# Designing a minibinder for ribosomal protein uL4

Target, large ribosomal subunit protein uL4 from Actinomycetota: MVHGPKPRDYSQRTPKKMIAAALRGALSDRARNGRIHAVTELVTGQTPSTKSAKAFLGTLTERKQVLVVIGRADETGAKSVRNLPGVHILAPDQLNTYDVLRADDVVFSVEALNAYIGANTQQQEVSS

Starting binder, 94 residues: QKLKKLKKKKKRRYILILEYDENGNMSYKLEEIKKSYYFNPGIMIFKESSFTIYYPFEASSEKEIEEKYKKYKKKSIKLFELWKKFMELIKKNQ

Predicted complex (target, then binder):
């Protein structure tokens, strides 16, 4: 009834702490180089505008690969940047080390940044 | 009594630059920008030991400029605290 000699490799499955630590290291590396940005809005107003978003991102950086991190509800922002060359879009819970390190710059909306921080810091408040 | 008018006042574009150091000391600079380019309010650059916020805005009088400064200075405090939380989080392994 034993399941036979078992797999022993569940460390490969879920070292969530190591994955989270690697992501924090990648973000720290980008912050040391001045490559982390946050913005209150990608596009002003309710209408998507690729022209406006392109101009706006160009004020933040002249480098080619930009990772944009915004909430899933920000459809106007997503539609404004998704067709720009060199732009990759993630929701904050999709952040990962590979995409951060491939990007020259990372741009968060404030909402997405708060979501990332909240998801990654709540252990301290445990209980009182 | 003077008309407060008038003729349409010319709006000018400004950028307010606020910078906080890691101890929370804030300094600011206000610049008029001549060429318009597309930008949204509230652009932030996160550095390891300082935090800079850029607030573009339009104004047609010194009174409006002062009102914008007071508004953005107040808003910037929450953003400075956001920066501190983010830096503390990502430096945990350093």
């Amino acid at each position: 009834m034993v399941h036979g000699p078992k797999p022993r490799d569940y460390s490969q499955r879920t070292p969530k702490k190591m994955i989270a630590a690697a992501l924090r290291g990648a973000l720290s590396d980008r912050a040391r180089n001045g490559r982390i940005h946050a913005v209150t809005e990608l596009v002003t107003g309710q209408t998507p505008s690729t022209k406006s978003a392109k101009a706006f991102l160009g004020t933040l950086t002249e480098r080619k690969q930009v990772l944009v991190v915004i909430g899933r509800a920000d459809e106007t922002g997503a539609k404004s940047v998704r067709n720009l060359p060199g732009v990759h879009i993630l929701a904050p819970d999709q952040l990962n080390t590979y995409d951060v390190l491939r990007a020259d710059d990372v741009v968060f909306s404030v909402e997405a940044l708060n979501a990332y921080i909240g998801a990654n810091t709540q252990q301290q408040e445990v209980s009182s | 009594q003077k008309l407060k008018k008038l003729k349409k006042k010319k709006k000018r574009r400004y950028i307010l630059i606020l910078e906080y150091d890691e101890n929370g000391n804030m300094s600011y600079k206000l610049e008029e920008i001549k060429k318009s380019y597309y930008f949204n309010p509230g652009i932030m650059i996160f550095k390891e030991s300082s935090f800079t916020i850029y607030y573009p805005f339009e104004a047609s009088s010194e009174k409006e400029i002062e009102e914008k400064y007071k508004k953005y200075k107040k808003k910037s405090i929450k953003l400075f605290e956001l920066w501190k939380k983010f830096m503390e989080l990502i430096k945990k392994n350093q």

The binder's third strand pairs with target Ile36 and Ala38, the preceding loop lies against target Phe56, and its helix covers a largely hydrophobic patch around target Leu27, Leu113, Tyr116 and Ile117.

Every structure and binding outcome here is computed, not measured. Each mutant is built from and compared with the reference, the best design so far. Residues belong to the binder unless marked as the target's.

## Mutant 1

Does binding drop with p.Tyr38Phe and p.Phe86Gly?

Prediction: Yes, steeply. Loop residue Tyr38 originally touches target Ala55, while helical Phe86 rests against target Leu27, Ile36, Leu113, Tyr116 and Ile117. Removing that central ring is the likelier cause, but the mutant cannot be placed reliably, so its contacts are unknown.

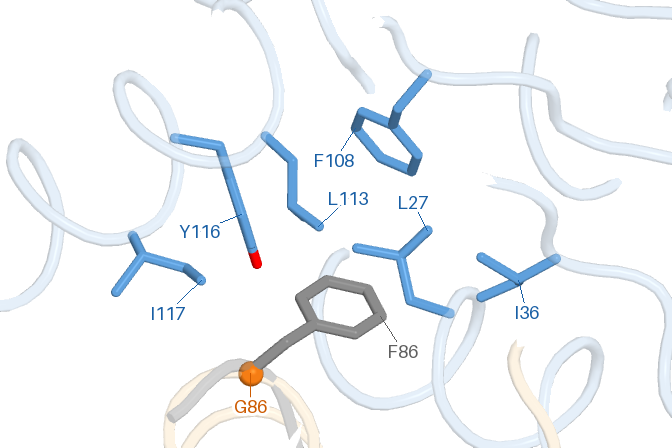
Change p.Phe86Gly near target Leu27, Ile36 and Leu113, with the old side chain gray, the new residue orange and target residues blue. The close-ups each come from a single predicted structure, whose polar contacts are dashed; the discussion ignores those that don't recur across predictions.

## Mutant 2

Is there any binding benefit from p.Asn40His and p.Ile43Ser?

Prediction: Yes, and this becomes the reference. Loop position 40 and strand position 43 both stay against target Phe56. His40 loses asparagine's hydrogen bonds to the backbone of target Glu41 and Leu42, while Pro41 gains contact with target Glu41. These shifts do not readily explain the gain.

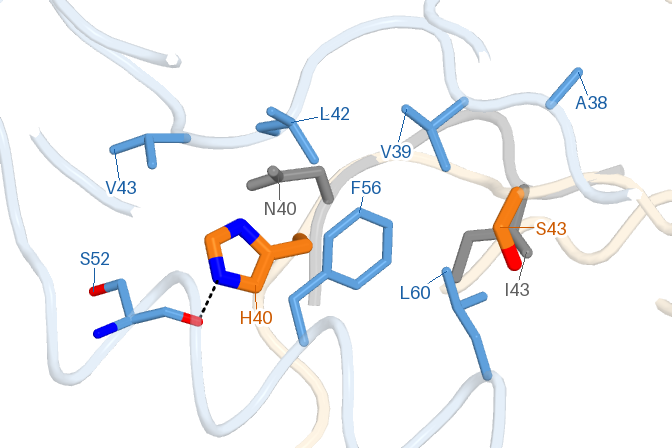
Changes p.Asn40His and p.Ile43Ser near target Leu42 and Phe56.

## Mutant 3

Does p.Leu89Ile hold the target more tightly?

Prediction: Seemingly not; the grip stays similar and the reference stands. Both isomers reach from the helix to target Arg24, Tyr116, Ile117 and Asn120, suggesting that the exact branching matters little.

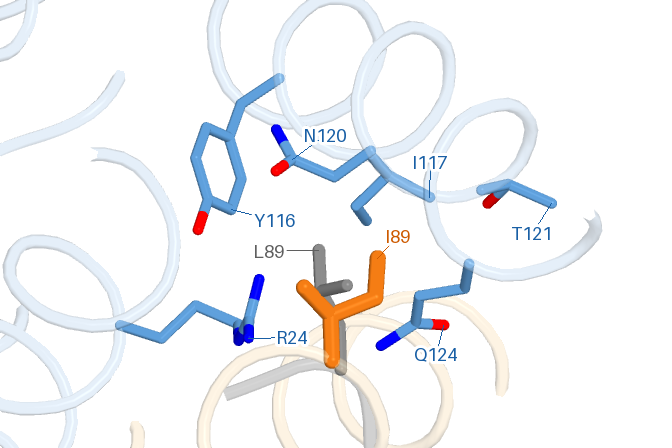
Change p.Leu89Ile near target Arg24, Tyr116 and Ile117.

## Mutant 4

Do p.Tyr37Leu and p.Lys92Gly weaken binding?

Prediction: Yes. Both loop positions lose steady contact: Tyr37 with target Thr59, and Lys92 with target Gln124, its hydrogen-bond partner. The replacements may lack the reach, though their effects cannot be separated.

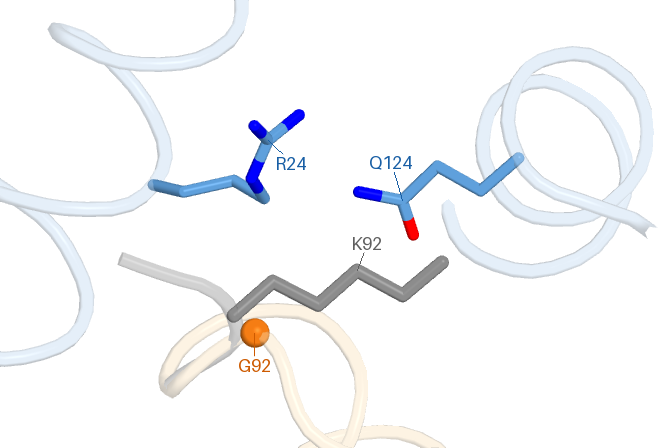
Change p.Lys92Gly near target Arg24 and Gln124.

## Mutant 5

Is anything gained from p.Leu82Ala and p.Lys85Trp?

Prediction: No, the pair is a serious liability. In the helix, Leu82 sits against target Val110 and Leu113, whereas alanine only grazes target Asn114 and Ile117. Trp85 keeps lysine's contact with target Ile117, so lost hydrophobic bulk at 82 is the more plausible cause.

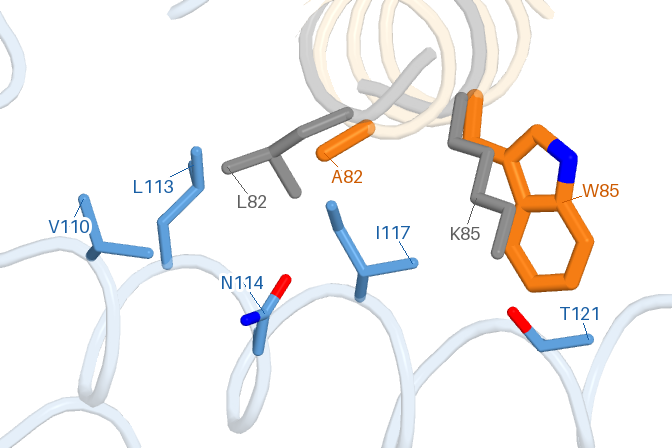
Changes p.Leu82Ala and p.Lys85Trp near target Val110, Leu113 and Ile117.

## Mutant 6

Do p.Lys47Phe and p.Gln94Arg tighten the grip?

Prediction: Apparently not; it stays similar, and neither is kept. Loop position 47 meets target Gly34 with either side chain, and terminal position 94 loses only a faint contact with target Arg32. Both seem peripheral.

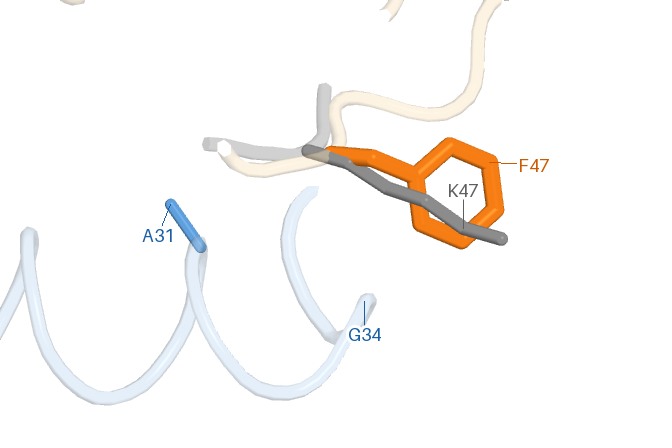
Change p.Lys47Phe near target Ala31 and Gly34.

## Mutant 7

Does binding fall with p.Phe86Tyr and p.Gln94Leu?

Prediction: Yes, it falls. Tyr86 hydrogen-bonds to the backbone of target Leu27 but gives up packing against target Leu27, Tyr116 and Ile117. Leu94 merely brushes the target. Accommodating a hydroxyl in this hydrophobic patch probably costs more than the bond returns.

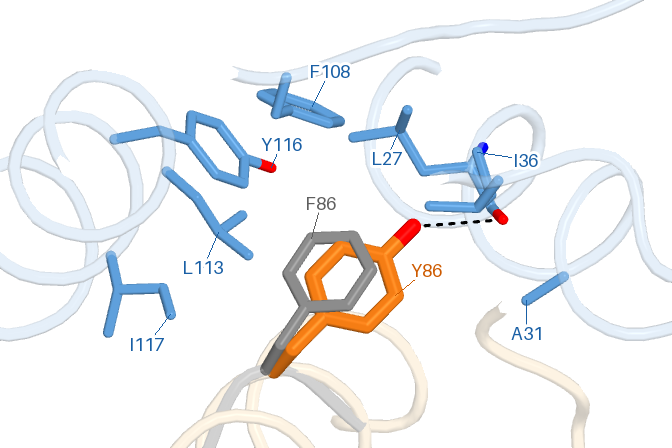
Change p.Phe86Tyr near target Leu27, Ile36 and Tyr116.

## Mutant 8

Does binding benefit from p.Phe46Glu and p.Met87Phe?

Prediction: No, it suffers badly. Phe46 pairs its backbone with target Ile36 and nestles among target Ile36, Ala38 and Leu113. Glutamate loses all of this, while helix position 87 still meets target Ala31. A charge on this nonpolar surface likely unseats part of the strand.

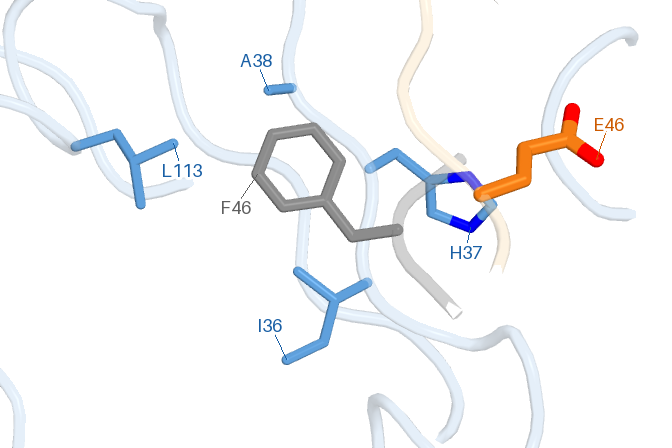
Change p.Phe46Glu near target Ile36, Ala38 and Leu113.

## Mutant 9

Is the hold firmer with p.Phe39His and p.Leu89Ile?

Prediction: Seemingly not; it is much the same, and the reference stays. Loop residue Phe39 has no stable partner, whereas histidine reaches target Thr59 without evident reward. Ile89 again preserves leucine's contacts.

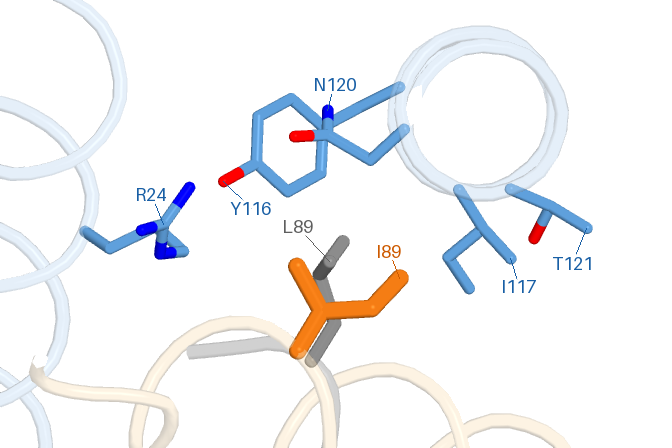
Change p.Leu89Ile near target Tyr116, Ile117 and Asn120.

## Mutant 10

Does binding drop with p.Phe39Arg and p.Leu89Phe?

Prediction: No, it holds steady, though neither change is adopted. Arg39 reaches target Leu60. Phe89 loses target Ile117 but retains target Arg24, Tyr116 and Asn120, so this position appears to accept several hydrophobic shapes.

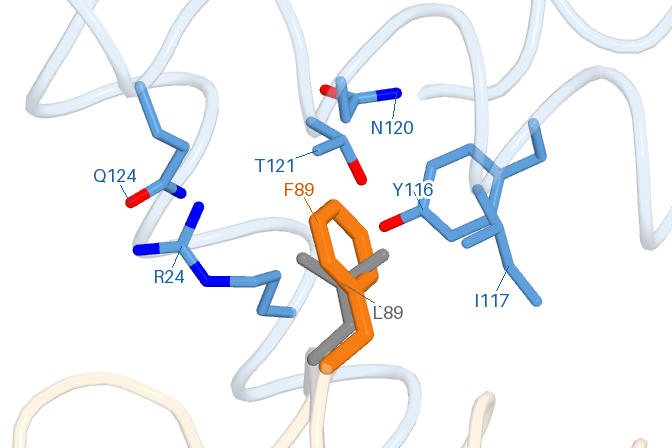
Change p.Leu89Phe near target Arg24, Tyr116 and Asn120.

## Mutant 11

Is there any advantage in p.Ile45Tyr and p.Ile90Trp?

Prediction: None; binding is far weaker. On the strand, Tyr45 settles against target His37, which isoleucine only skims. On the helix, Trp90 keeps target Arg24, Leu27 and Ser28 and adds target Ala31. These contacts do not explain the loss, although two larger rings might strain the fit.

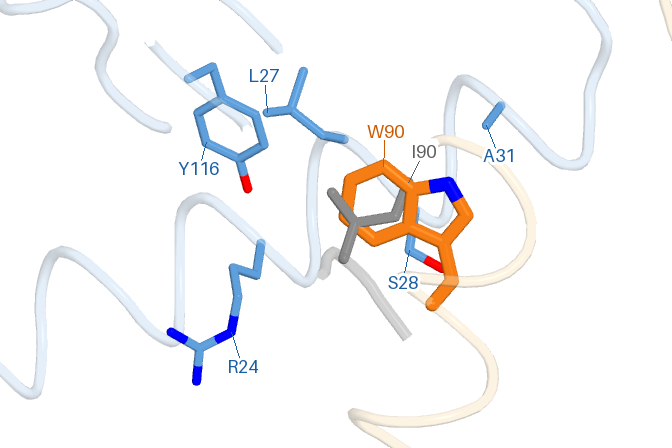
Change p.Ile90Trp near target Leu27, Ser28 and Ala31.

## Mutant 12

Do p.Phe39Ile and p.Ile90Glu give a tighter grip?

Prediction: Seemingly not; it loosens greatly. Ile39 gains target Phe56 and Leu60, but Glu90 leaves target Arg24 and Leu27 and scarcely reaches target Ser28. A carboxylate is probably a poor substitute for isoleucine's nonpolar surface, even with target arginines nearby.

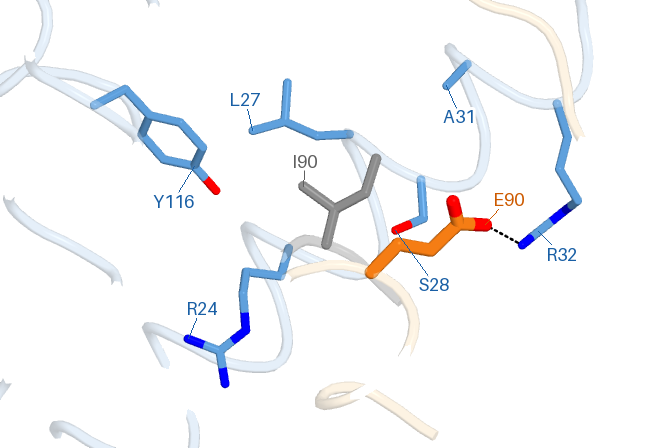
Change p.Ile90Glu near target Arg24, Leu27 and Ser28.

## Mutant 13

Does p.Leu79Tyr reduce binding?

Prediction: No, binding climbs, and this becomes the reference. Leucine hardly reaches target Val110 from the helix, whereas tyrosine rests against it. This lone change earns the credit, plausibly because the longer ring covers more of the hydrophobic patch.

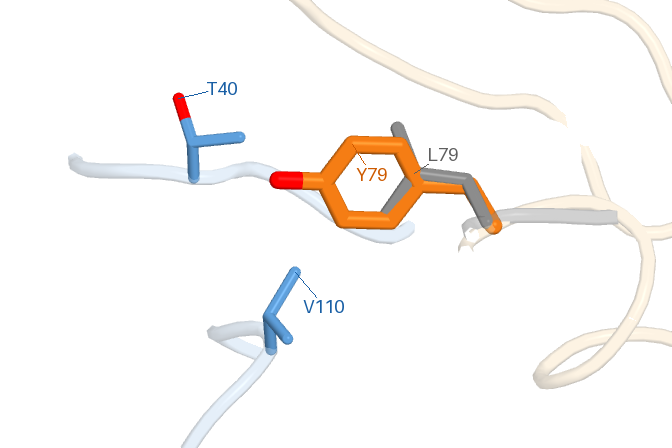
Change p.Leu79Tyr near target Thr40 and Val110.

## Mutant 14

Does any benefit come from p.Ile45Asn and p.Lys85Arg?

Prediction: Yes, and both enter the reference. Asn45 replaces glancing contacts with hydrogen bonds to the backbone of target Gly34 and Ile36, and Gly42 gains backbone pairing with target Thr40. Arg85, like the lysine before it, makes only marginal contact. A better-secured strand is the likely explanation, though neither change is tested alone.

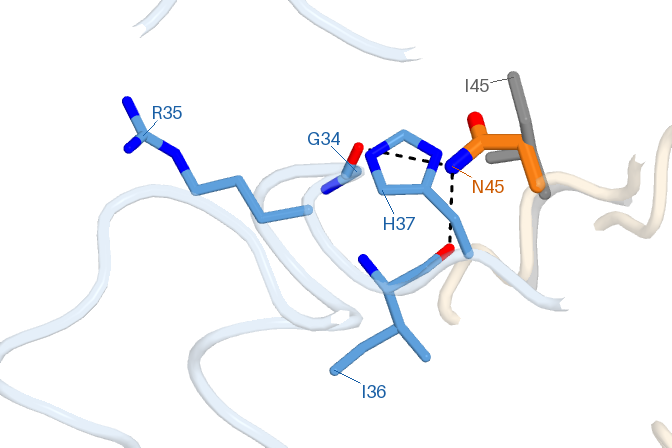
Change p.Ile45Asn near target Gly34 and Ile36.

## Mutant 15

Is the target held more tightly with p.Gly42Ile and p.Leu82Met?

Prediction: Apparently not; the hold is similar, so the reference remains. Ile42 keeps the pairing with target Thr40 and adds packing there. Met82 retains target Val110 and Leu113 and adds target Asn114, seemingly filling leucine's role. Losses elsewhere, including Glu48's backbone bond to target Ala31, may offset the additions.

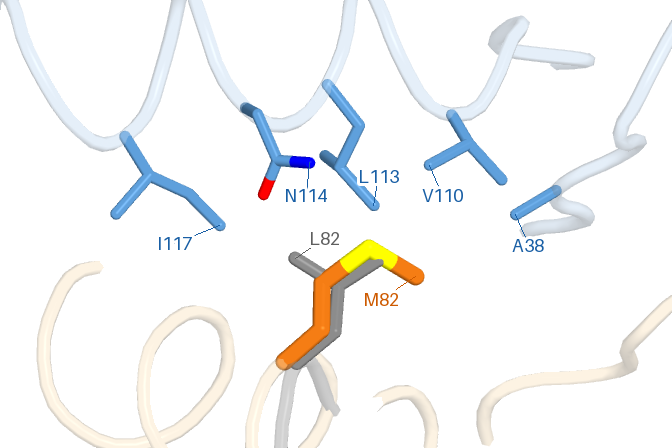
Change p.Leu82Met near target Val110, Leu113 and Asn114.

## Mutant 16

Does binding decline with p.Pro41Gln and p.Ile90Lys?

Prediction: Yes, it declines. In the loop, Gln41 trades contact with target Thr44 for a hydrogen bond to the backbone of target Leu42. Lys90 loses target Arg24 and Leu27 and brings its positive charge near target Arg32. Lost packing and repulsion may both contribute.

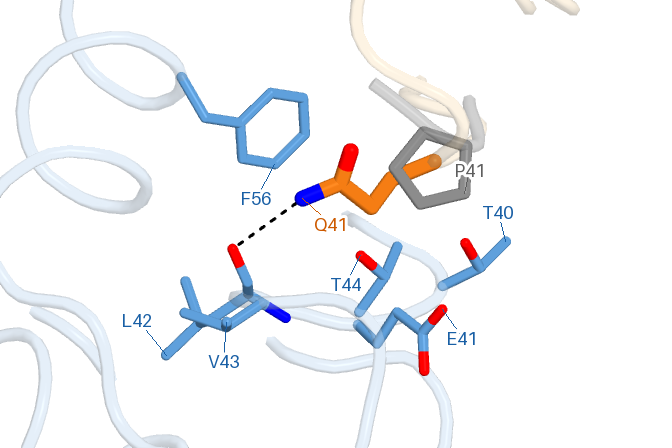
Change p.Pro41Gln near target Leu42, Thr44 and Phe56.

## Which design comes out best?

Mutant 14 is predicted to bind far better than the starting design, with a confidently modelled interface. It carries p.Asn40His, p.Ile43Ser, p.Ile45Asn, p.Leu79Tyr and p.Lys85Arg.

Final sequence: QKLKKLKKKKKRRYILILEYDENGNMSYKLEEIKKSYYFHPGSMNFKESSFTIYYPFEASSEKEIEEKYKKYKKKSIKYFELWKRFMELIKKNQ

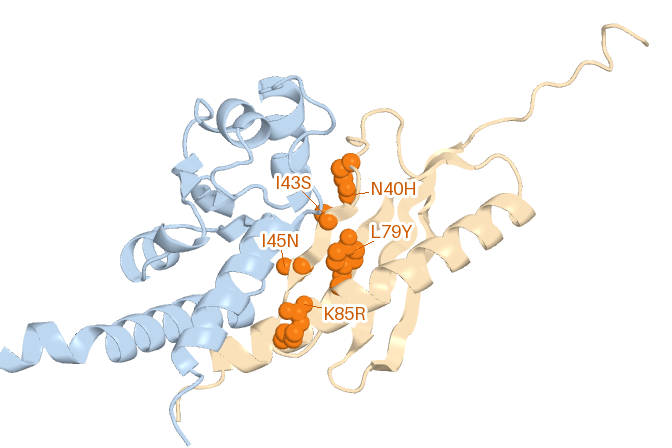
The final complex, with the target pale blue, the binder pale orange and side chains that differ from the start as orange spheres.

## What does this target want from a binder?

The predictions favor a hydrophobic helix face beside a paired strand, though most changes come in pairs, so individual roles are inferred. The core appears to be Phe46 and Phe86 against target Ile36 and Leu113, with Ile90 against target Leu27. Near target Val110, tyrosine is favored at 79, and leucine or methionine serves at 82. Position 89 accepts leucine, isoleucine or phenylalanine.

Along the strand and loop, the predictions favor Asn45 (tested with Arg85) for bonding to the target backbone, and His40 with Ser43 beside target Phe56. They argue against shrinking 82 or 86, adding a hydroxyl at 86, placing a charge at 46 or 90, enlarging 45 and 90 together, and shortening Tyr37 and Lys92 together.